# Fitting a nanobody to a mixed surface on TsaE

How can one binder satisfy greasy and charged side chains that sit close together? This site on TsaE, a tRNA threonylcarbamoyladenosine biosynthesis protein from Rhodopirellula, mixes leucine and valine with acids and arginines. Covering nonpolar surface is generally favorable, while burying a polar group without a partner is costly.

Target sequence: MNLVTLDQVDLKTLARLADAFVREPIAFPVCFAVTGTLGAGKTRWAQELARAMGLDASEVTSPTFTLLRTYHAQHHTLHHVDAYRVGDEDEWWELGLEECYQEPNAWTVIEWADRFAEAMPPDAIWMQIDIQADLPDSGTREIRFRCEDPERWNWVERVLQSLRSTE

Starting nanobody (VHH): EVQLAESGGGLVEPGGSLRLSCAASGRDISYIRMGWGRQAPGKQRELVATINALGDTYYVDSVKGRFTISRDNAKNTVYLQMNSLKPEDTAVYYCNAKTPIGPRLSGDSWGQGTQVTVSS

Predicted structure:
């Protein structure tokens, strides 16, 4: 099973993680399927990716009522989706996300992705973000990465390795 | 399954230093959050220092600035440098590994412990 848990992630480390993903060269589109408890950091992930891409992160807010927002950076397009208020699978497909997956520079971040797990791309990188239960006063999170696609998984592993190398 | 073997405990005077080592076997710790807990007589075990796979550290307030956790993934080993030791630091110190036990669960592995005694 392609699974890794990164414990004890604070905001500084989350920013380093986003920088590392954006910096590592790839030739495929990316989908981050984000799950986890309310308030654990799902929107913050989209904001940190946007910042790493050169966008104004303060303008990246959860698209709860619009369901989808798209941002155009110099070298990336960022699609930000919030599945929380999507009513059913038909409404999901009407968002047109299949077209979003066509370009290598297009990245999609889907909050509450577990609501439509079977509709996620088979190459999605799942990120479960939860409060670090055994360090409750630390302000840190636990992030579980999983991905069934070998190419995206190899990329995740390279990113994590690059962060250990800077230590 | 990971096995953890602590060493480096002993008797030390207040203000002294000790370095604890934890040799891990059975599993590569490179992606594992490691830590040290301690249990003083009559008290529950508490985590005092942790280090994640990226090298980020966390310390409880009572040891912050005096204890330093580090890891050497090539040797599959974790260390705790304890400086400016106080009688309140007297405890059995246990190495901790937080390992996945399922897709959404992690469990704790603990070593057998090493005694640290700070005698006044």
């Amino acid at each position: 099973m392609n699974l890794v848990t990164l414990d004890q992630v604070d905001l500084k480390t989350l920013a380093r993680l986003a920088d590392a993903f954006v910096r590592e060269p790839i030739a495929f589109p990316v989908c981050f399927a984000v799950t986890g408890t309310l308030g654990a950091g799902k929107t913050r992930w989209a904001q940190e990716l946007a910042r790493a891409m050169g966008l104004d992160a303060s303008e990246v807010t959860s698209p709860t009522f619009t369901l989808l927002r798209t941002y155009h950076a110099q070298h990336h397009t960022l699609h930000h989706v919030d599945a929380y208020r999507v009513g059913d699978e038909d409404e999901w497909w009407e968002l047109g996300l299949e077209e979003c997956y066509q370009e290598p520079n297009a990245w999609t971040v889907i909050e509450w992705a577990d609501r439509f797990a079977e509709a996620m791309p088979p190459d999605a990188i799942w990120m479960q973000i939860d409060i670090q239960a055994d360090l409750p006063d630390s302000g840190t999170r636990e992030i579980r990465f999983r991905c069934e696609d070998p190419e995206r998984w190899n990329w995740v592993e390279r990113v994590l390795q690059s962060l250990r190398s800077t230590e | 399954e990971v096995q953890l073997a602590e060493s480096g405990g002993g008797l030390v005077e207040p203000g002294g230093s000790l370095r604890l080592s934890c040799a891990a076997s059975g599993r590569d710790i490179s992606y594992i959050r490691m830590g040290w807990g301690r249990q003083a007589p009559g008290k529950q075990r508490e985590l005092v220092a942790t280090i994640n796979a990226l090298g980020d550290t966390y310390y409880v307030d009572s040891v912050k600035g005096r204890f330093t956790i580090s890891r050497d993934n090539a040797k599959n080993t974790v260390y705790l440098q304890m400086n400016s030791l106080k009688p309140e630091d007297t405890a059995v110190y246990y190495c901790n590994a937080k390992t996945p036990i399922g897709p959404r669960l992690s469990g704790d592995s603990w070593g057998q412990g090493t005694q640290v005694t700070v005698s006044s």

Structures and outcomes here are computed, so every effect on binding is a prediction, not a measurement. Numbering is sequential along each chain. Each mutant is compared with the reference, the best design so far, and every mutation is in the binder.

## 1. Position 33

Q: What does p.Arg33Tyr do in CDR1?

A: Predicted affinity falls. Binder Arg33 lies against target Asp7 and Gln8 and forms a salt bridge with Asp134. The mutant cannot be placed reliably, but losing a positive charge between two acids is a plausible cause.

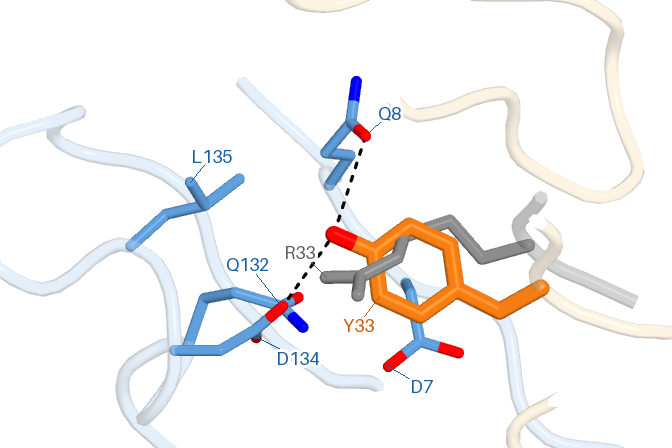
Binder p.Arg33Tyr (old side chain gray, new orange) near target Asp7, Gln8 and Asp134 (blue). In every panel, a dashed line is a polar contact in that particular model; the text goes by what most predictions agree on, which may be fewer bonds.

## 2. Position 53

Q: How does p.Ala53Glu fare in CDR2?

A: It is predicted to be tolerated, without gain. Alanine only grazes target Leu6 and Arg164. Glutamate packs against Leu6 and Asp7 and adds hydrogen bonds, but nears Asp7's like charge, while binder Tyr31 loses its bond to target Arg164. These effects may cancel.

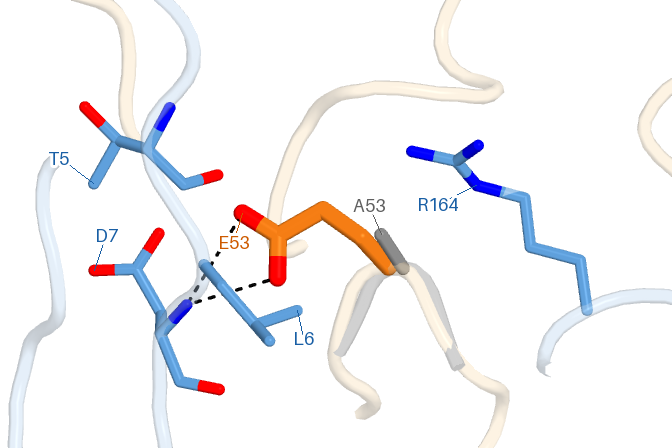
Binder p.Ala53Glu near target Leu6, Asp7 and Arg164.

## 3. Position 51

Q: What follows from p.Ile51Val in CDR2?

A: The rank is essentially unchanged. Both side chains merely brush target Gln8, so the missing carbon probably contributes little.

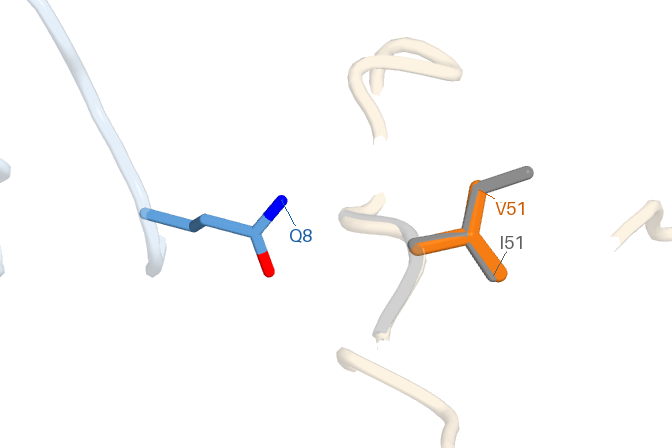
Binder p.Ile51Val near target Gln8.

## 4. Position 107

Q: What is the effect of p.Gly107Leu in CDR3?

A: Predicted affinity holds steady. Neither residue keeps a lasting target contact. Binder Tyr31 again loses its hydrogen bond to target Arg164, with no evident penalty.

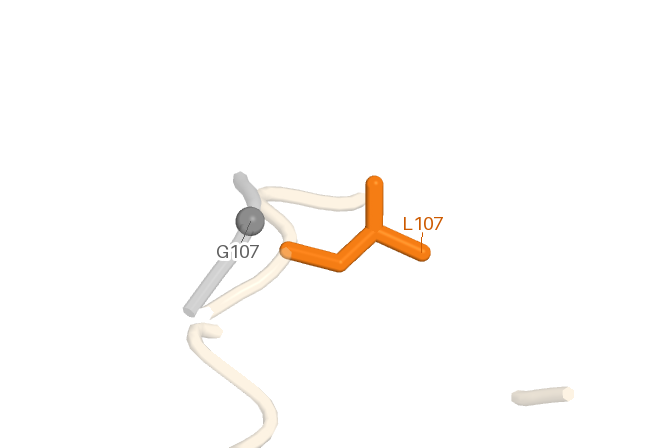
Binder p.Gly107Leu, with no target residue close enough to draw.

## 5. Position 54

Q: How does p.Leu54Ile compare in CDR2?

A: The modelled interface improves, and this mutant becomes the reference. Leucine packs against target Leu6 and Leu163; isoleucine also reaches Leu160, suggesting that its branching fits this nonpolar cluster better. Nearby, binder Asn52 shifts from target Gln8 toward Leu6 and Asp7, and the backbone of binder Ser30 replaces Tyr31 in hydrogen bonding to target Arg164.

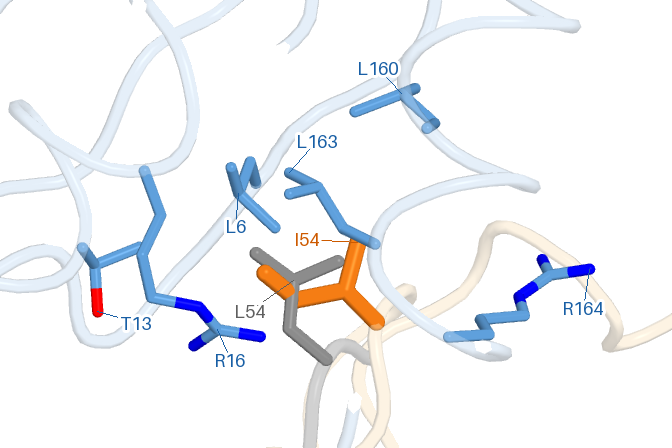
Binder p.Leu54Ile near target Leu6, Leu160 and Leu163.

## 6. Position 54

Q: What happens with p.Ile54Gly?

A: Predicted affinity falls sharply, and no dependable binding arrangement emerges. Glycine has no side chain to cover target Leu6, Leu160 and Leu163, so it presumably removes a central hydrophobic anchor.

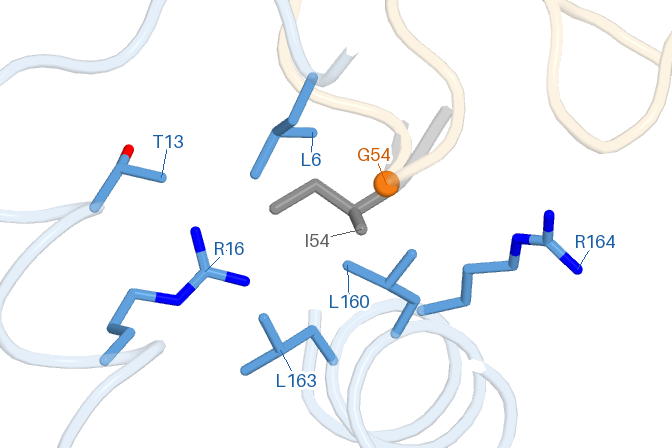
Binder p.Ile54Gly, overlaid on the reference pose, near target Leu6, Leu160 and Leu163.

## 7. Position 52

Q: What does p.Asn52Gly do in CDR2?

A: It is predicted to be severely damaging. Binder Asn52 rests against target Leu6 and Asp7 and hydrogen bonds to the Asp7 backbone. The mutant's placement is uncertain; losing that amide and loosening the loop could both matter.

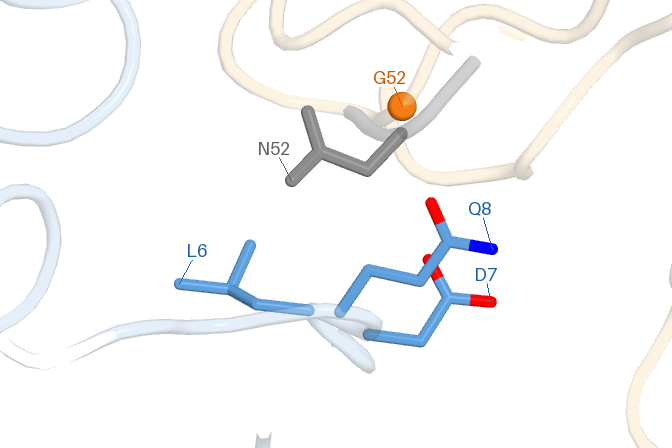
Binder p.Asn52Gly near target Leu6, Asp7 and Gln8.

## 8. Position 31

Q: Where does p.Tyr31Phe in CDR1 rank?

A: It ranks higher and is carried forward. Tyrosine packs against target Val4, Leu160 and Arg164 and hydrogen bonds to Gln161. Phenylalanine gives up that bond but extends the packing to Glu157 and Gln161, so the ring appears to matter more than the hydroxyl. Elsewhere, binder Asp56 loses a hydrogen bond to target Thr13, and binder Asp108 no longer crowds the like-charged target Asp134.

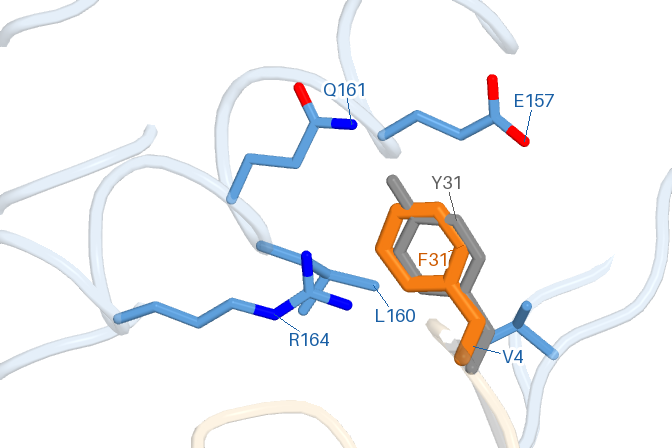
Binder p.Tyr31Phe near target Val4, Glu157, Leu160, Gln161 and Arg164.

## 9. Position 31

Q: What comes of p.Phe31Ser?

A: The modelled interface deteriorates. The ring's broad packing shrinks to glancing contacts with target Val4, Thr5 and Arg164, and binder Ile54 loses target Leu160. Serine seems too small for this surface, and contacts gained by binder Asp56 and Pro100 do not compensate.

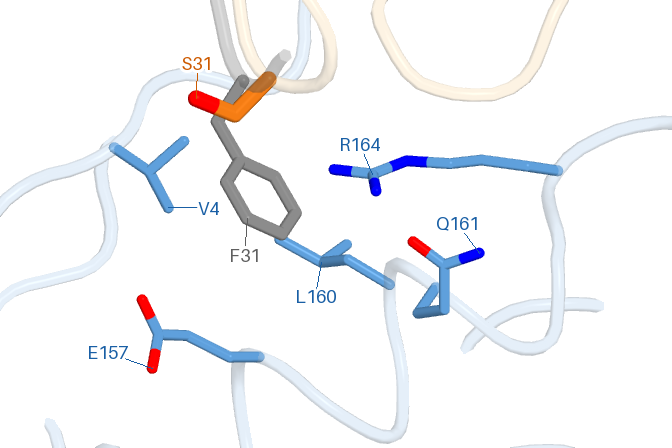
Binder p.Phe31Ser near target Val4, Leu160 and Arg164.

## 10. Position 105

Q: How does p.Leu105Tyr fare in CDR3?

A: It ranks level with the reference. Binder Leu105 hydrogen bonds to target Arg144 through its backbone, whereas tyrosine only skims that residue. The ring finds no new packing, and the lost bond carries no apparent cost.

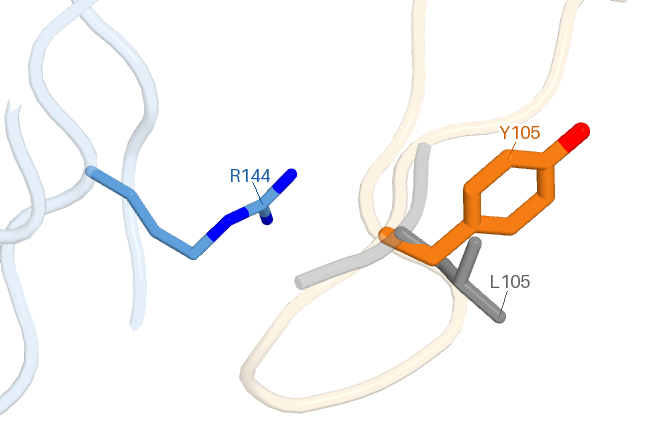
Binder p.Leu105Tyr near target Arg144.

## 11. Position 104

Q: What does the charge reversal p.Arg104Asp do in CDR3?

A: It is predicted to be neutral. Arginine lightly touches target Asp114, Gln128 and Arg144, and aspartate just the latter two. Neither forms a salt bridge, which may explain why the sign of the charge matters little.

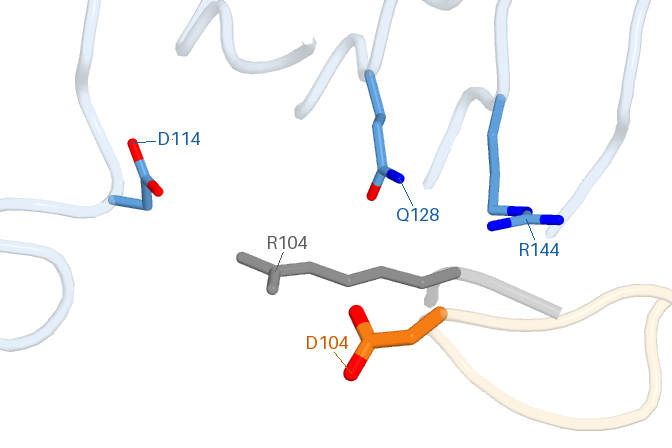
Binder p.Arg104Asp near target Asp114, Gln128 and Arg144.

## 12. Position 58

Q: What is the effect of p.Tyr58Gln in CDR2?

A: The mutant ranks lower. Tyrosine lies against target Gln8, Leu135 and Ser138. Glutamine keeps only Gln8, and its new hydrogen bond there apparently cannot replace the ring's wider coverage.

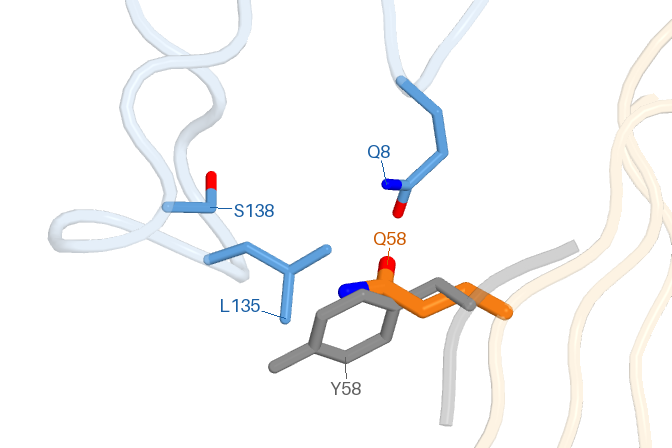
Binder p.Tyr58Gln near target Gln8, Leu135 and Ser138.

## 13. Position 102

Q: How does p.Gly102Tyr compare in CDR3?

A: Predicted affinity stays about the same. Tyrosine packs against target Met1 and Arg146, and binder Pro100 gains target Val4. However, binder positions 102 and 106 both lose hydrogen bonds to target Arg144, suggesting an even trade.

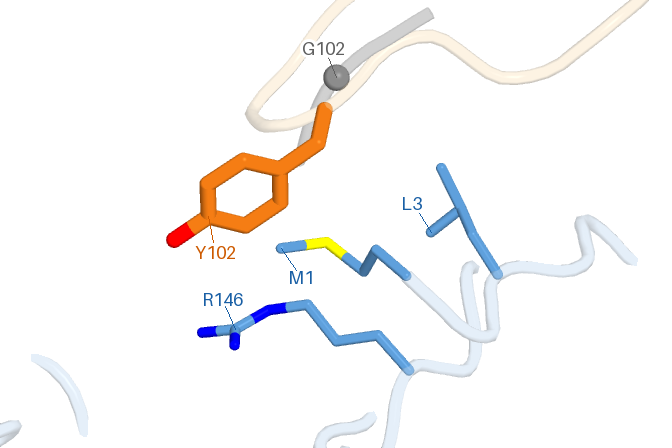
Binder p.Gly102Tyr near target Met1, Leu3 and Arg146.

## 14. Position 27

Q: What follows from p.Arg27Glu in CDR1?

A: The modelled interface neither improves nor deteriorates. Neither side chain engages the target consistently. Binder Asp108 moves back near target Asp134, without a noticeable cost.

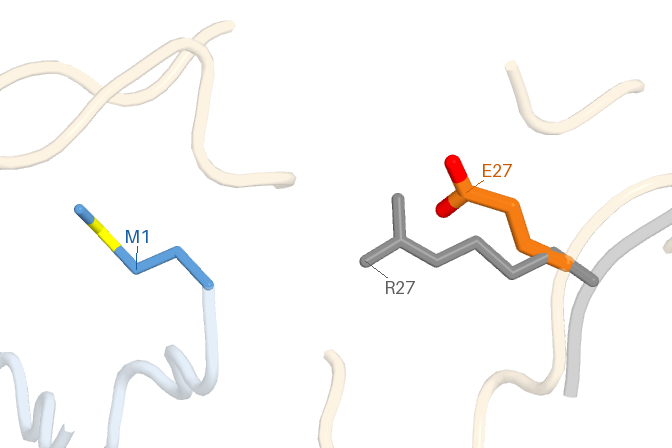
Binder p.Arg27Glu near target Met1.

## 15. Position 53

Q: What does p.Ala53Val do?

A: Predicted affinity rises markedly, making this the new reference. Valine keeps alanine's backbone hydrogen bond to target Arg164 and adds packing against Leu6, probably filling nonpolar space without the charge that glutamate brings. In CDR3, binder Pro100 gains target Val4, and the binder Pro103 backbone bonds to target Gln128. Target Asp7 loses its packing with binder Asn52 and its salt bridge with binder Lys98.

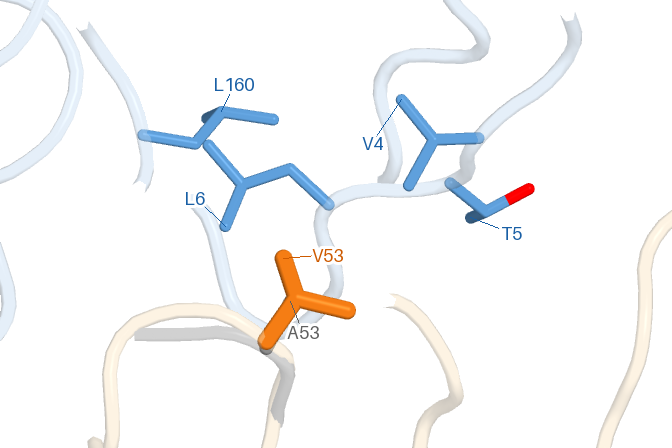
Binder p.Ala53Val near target Val4, Leu6 and Leu160.

## 16. Position 53

Q: Where does p.Val53Asn rank?

A: It ranks far lower. Valine's packing on target Leu6 and backbone bond to Arg164 give way to faint contacts, so the amide probably sits unpartnered in greasy surroundings. Binder Phe31, Thr57 and Pro103 also lose contacts, although binder Lys98 regains its bridge to target Asp7.

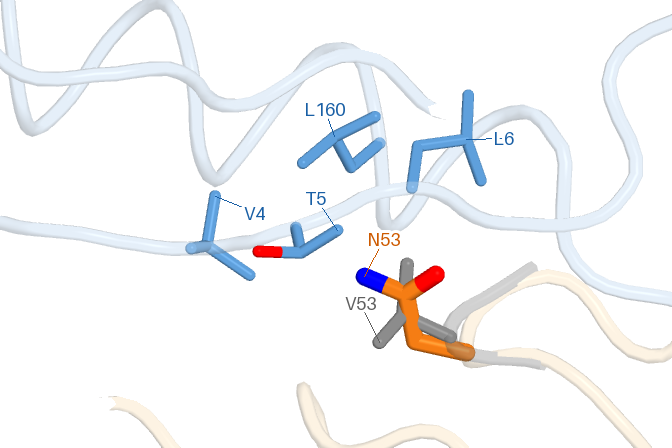
Binder p.Val53Asn near target Val4, Thr5, Leu6 and Leu160.

## 17. Position 54

Q: What happens with p.Ile54Arg?

A: The mutation is predicted to be highly damaging, and the mutant has no trustworthy pose. Isoleucine sits among target Leu6, Leu160 and Leu163, where a long, charged side chain would likely be hard to bury.

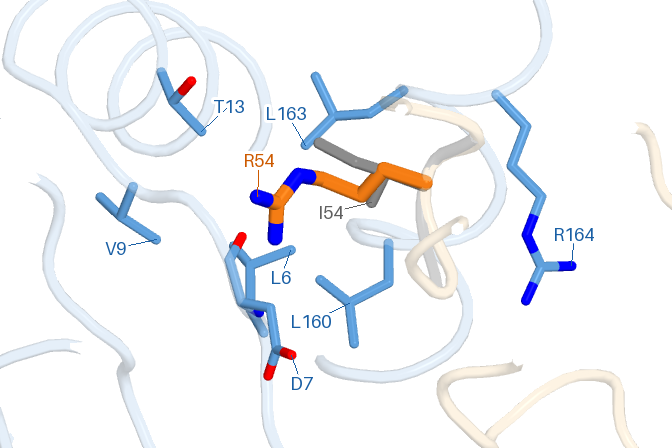
Binder p.Ile54Arg, overlaid on the reference pose, near target Leu6, Leu160, Leu163 and Arg164.

## 18. Position 31

Q: How does p.Phe31Trp fare?

A: It is predicted to be tolerated, but does not displace the reference. Tryptophan retains packing against target Val4, Glu157, Leu160 and Gln161 and adds Arg164. Binder Lys98 regains its bridge to target Asp7, while binder Pro103 loses its bond to target Gln128. The larger ring seems to fit without a net benefit.

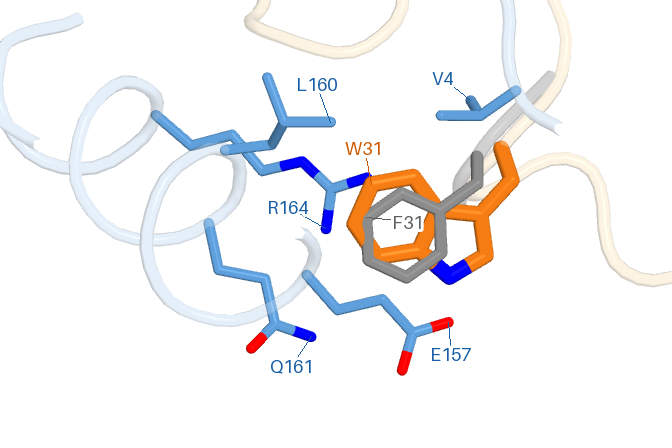
Binder p.Phe31Trp near target Val4, Glu157, Leu160, Gln161 and Arg164.

## What this target wants

The best design combines p.Leu54Ile, p.Tyr31Phe and p.Ala53Val. It ranks far higher than the start, and its interface is predicted with confidence.

Final nanobody: EVQLAESGGGLVEPGGSLRLSCAASGRDISFIRMGWGRQAPGKQRELVATINVIGDTYYVDSVKGRFTISRDNAKNTVYLQMNSLKPEDTAVYYCNAKTPIGPRLSGDSWGQGTQVTVSS

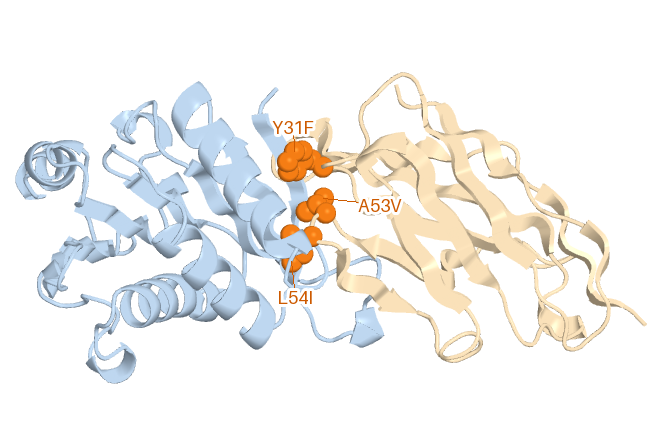
The final complex, with the target pale blue, the binder pale orange and the changed side chains as orange spheres.

The predictions favor close nonpolar packing over target Val4, Leu6, Leu160 and Leu163. On the binder, that means phenylalanine or tryptophan at 31, valine at 53 and isoleucine at 54.

Around this core, they favor keeping binder Arg33 between target Asp7 and Asp134, binder Asn52 bonded to the target Asp7 backbone, and binder Tyr58 against target Leu135 and Ser138. Salt bridges from binder Asp56 to target Arg16 and from binder Lys98 to target Asp134 and Glu142 also appear in the final model, though no mutant tests them. The substitutions tried at binder 27, 51, 102, 104, 105 and 107 make little predicted difference.

The predictions argue against shrinking binder 31, 52 or 54 to a tiny residue, placing asparagine at 53 or arginine at 54, removing the positive charge at 33, or trading the ring at 58 for a polar side chain.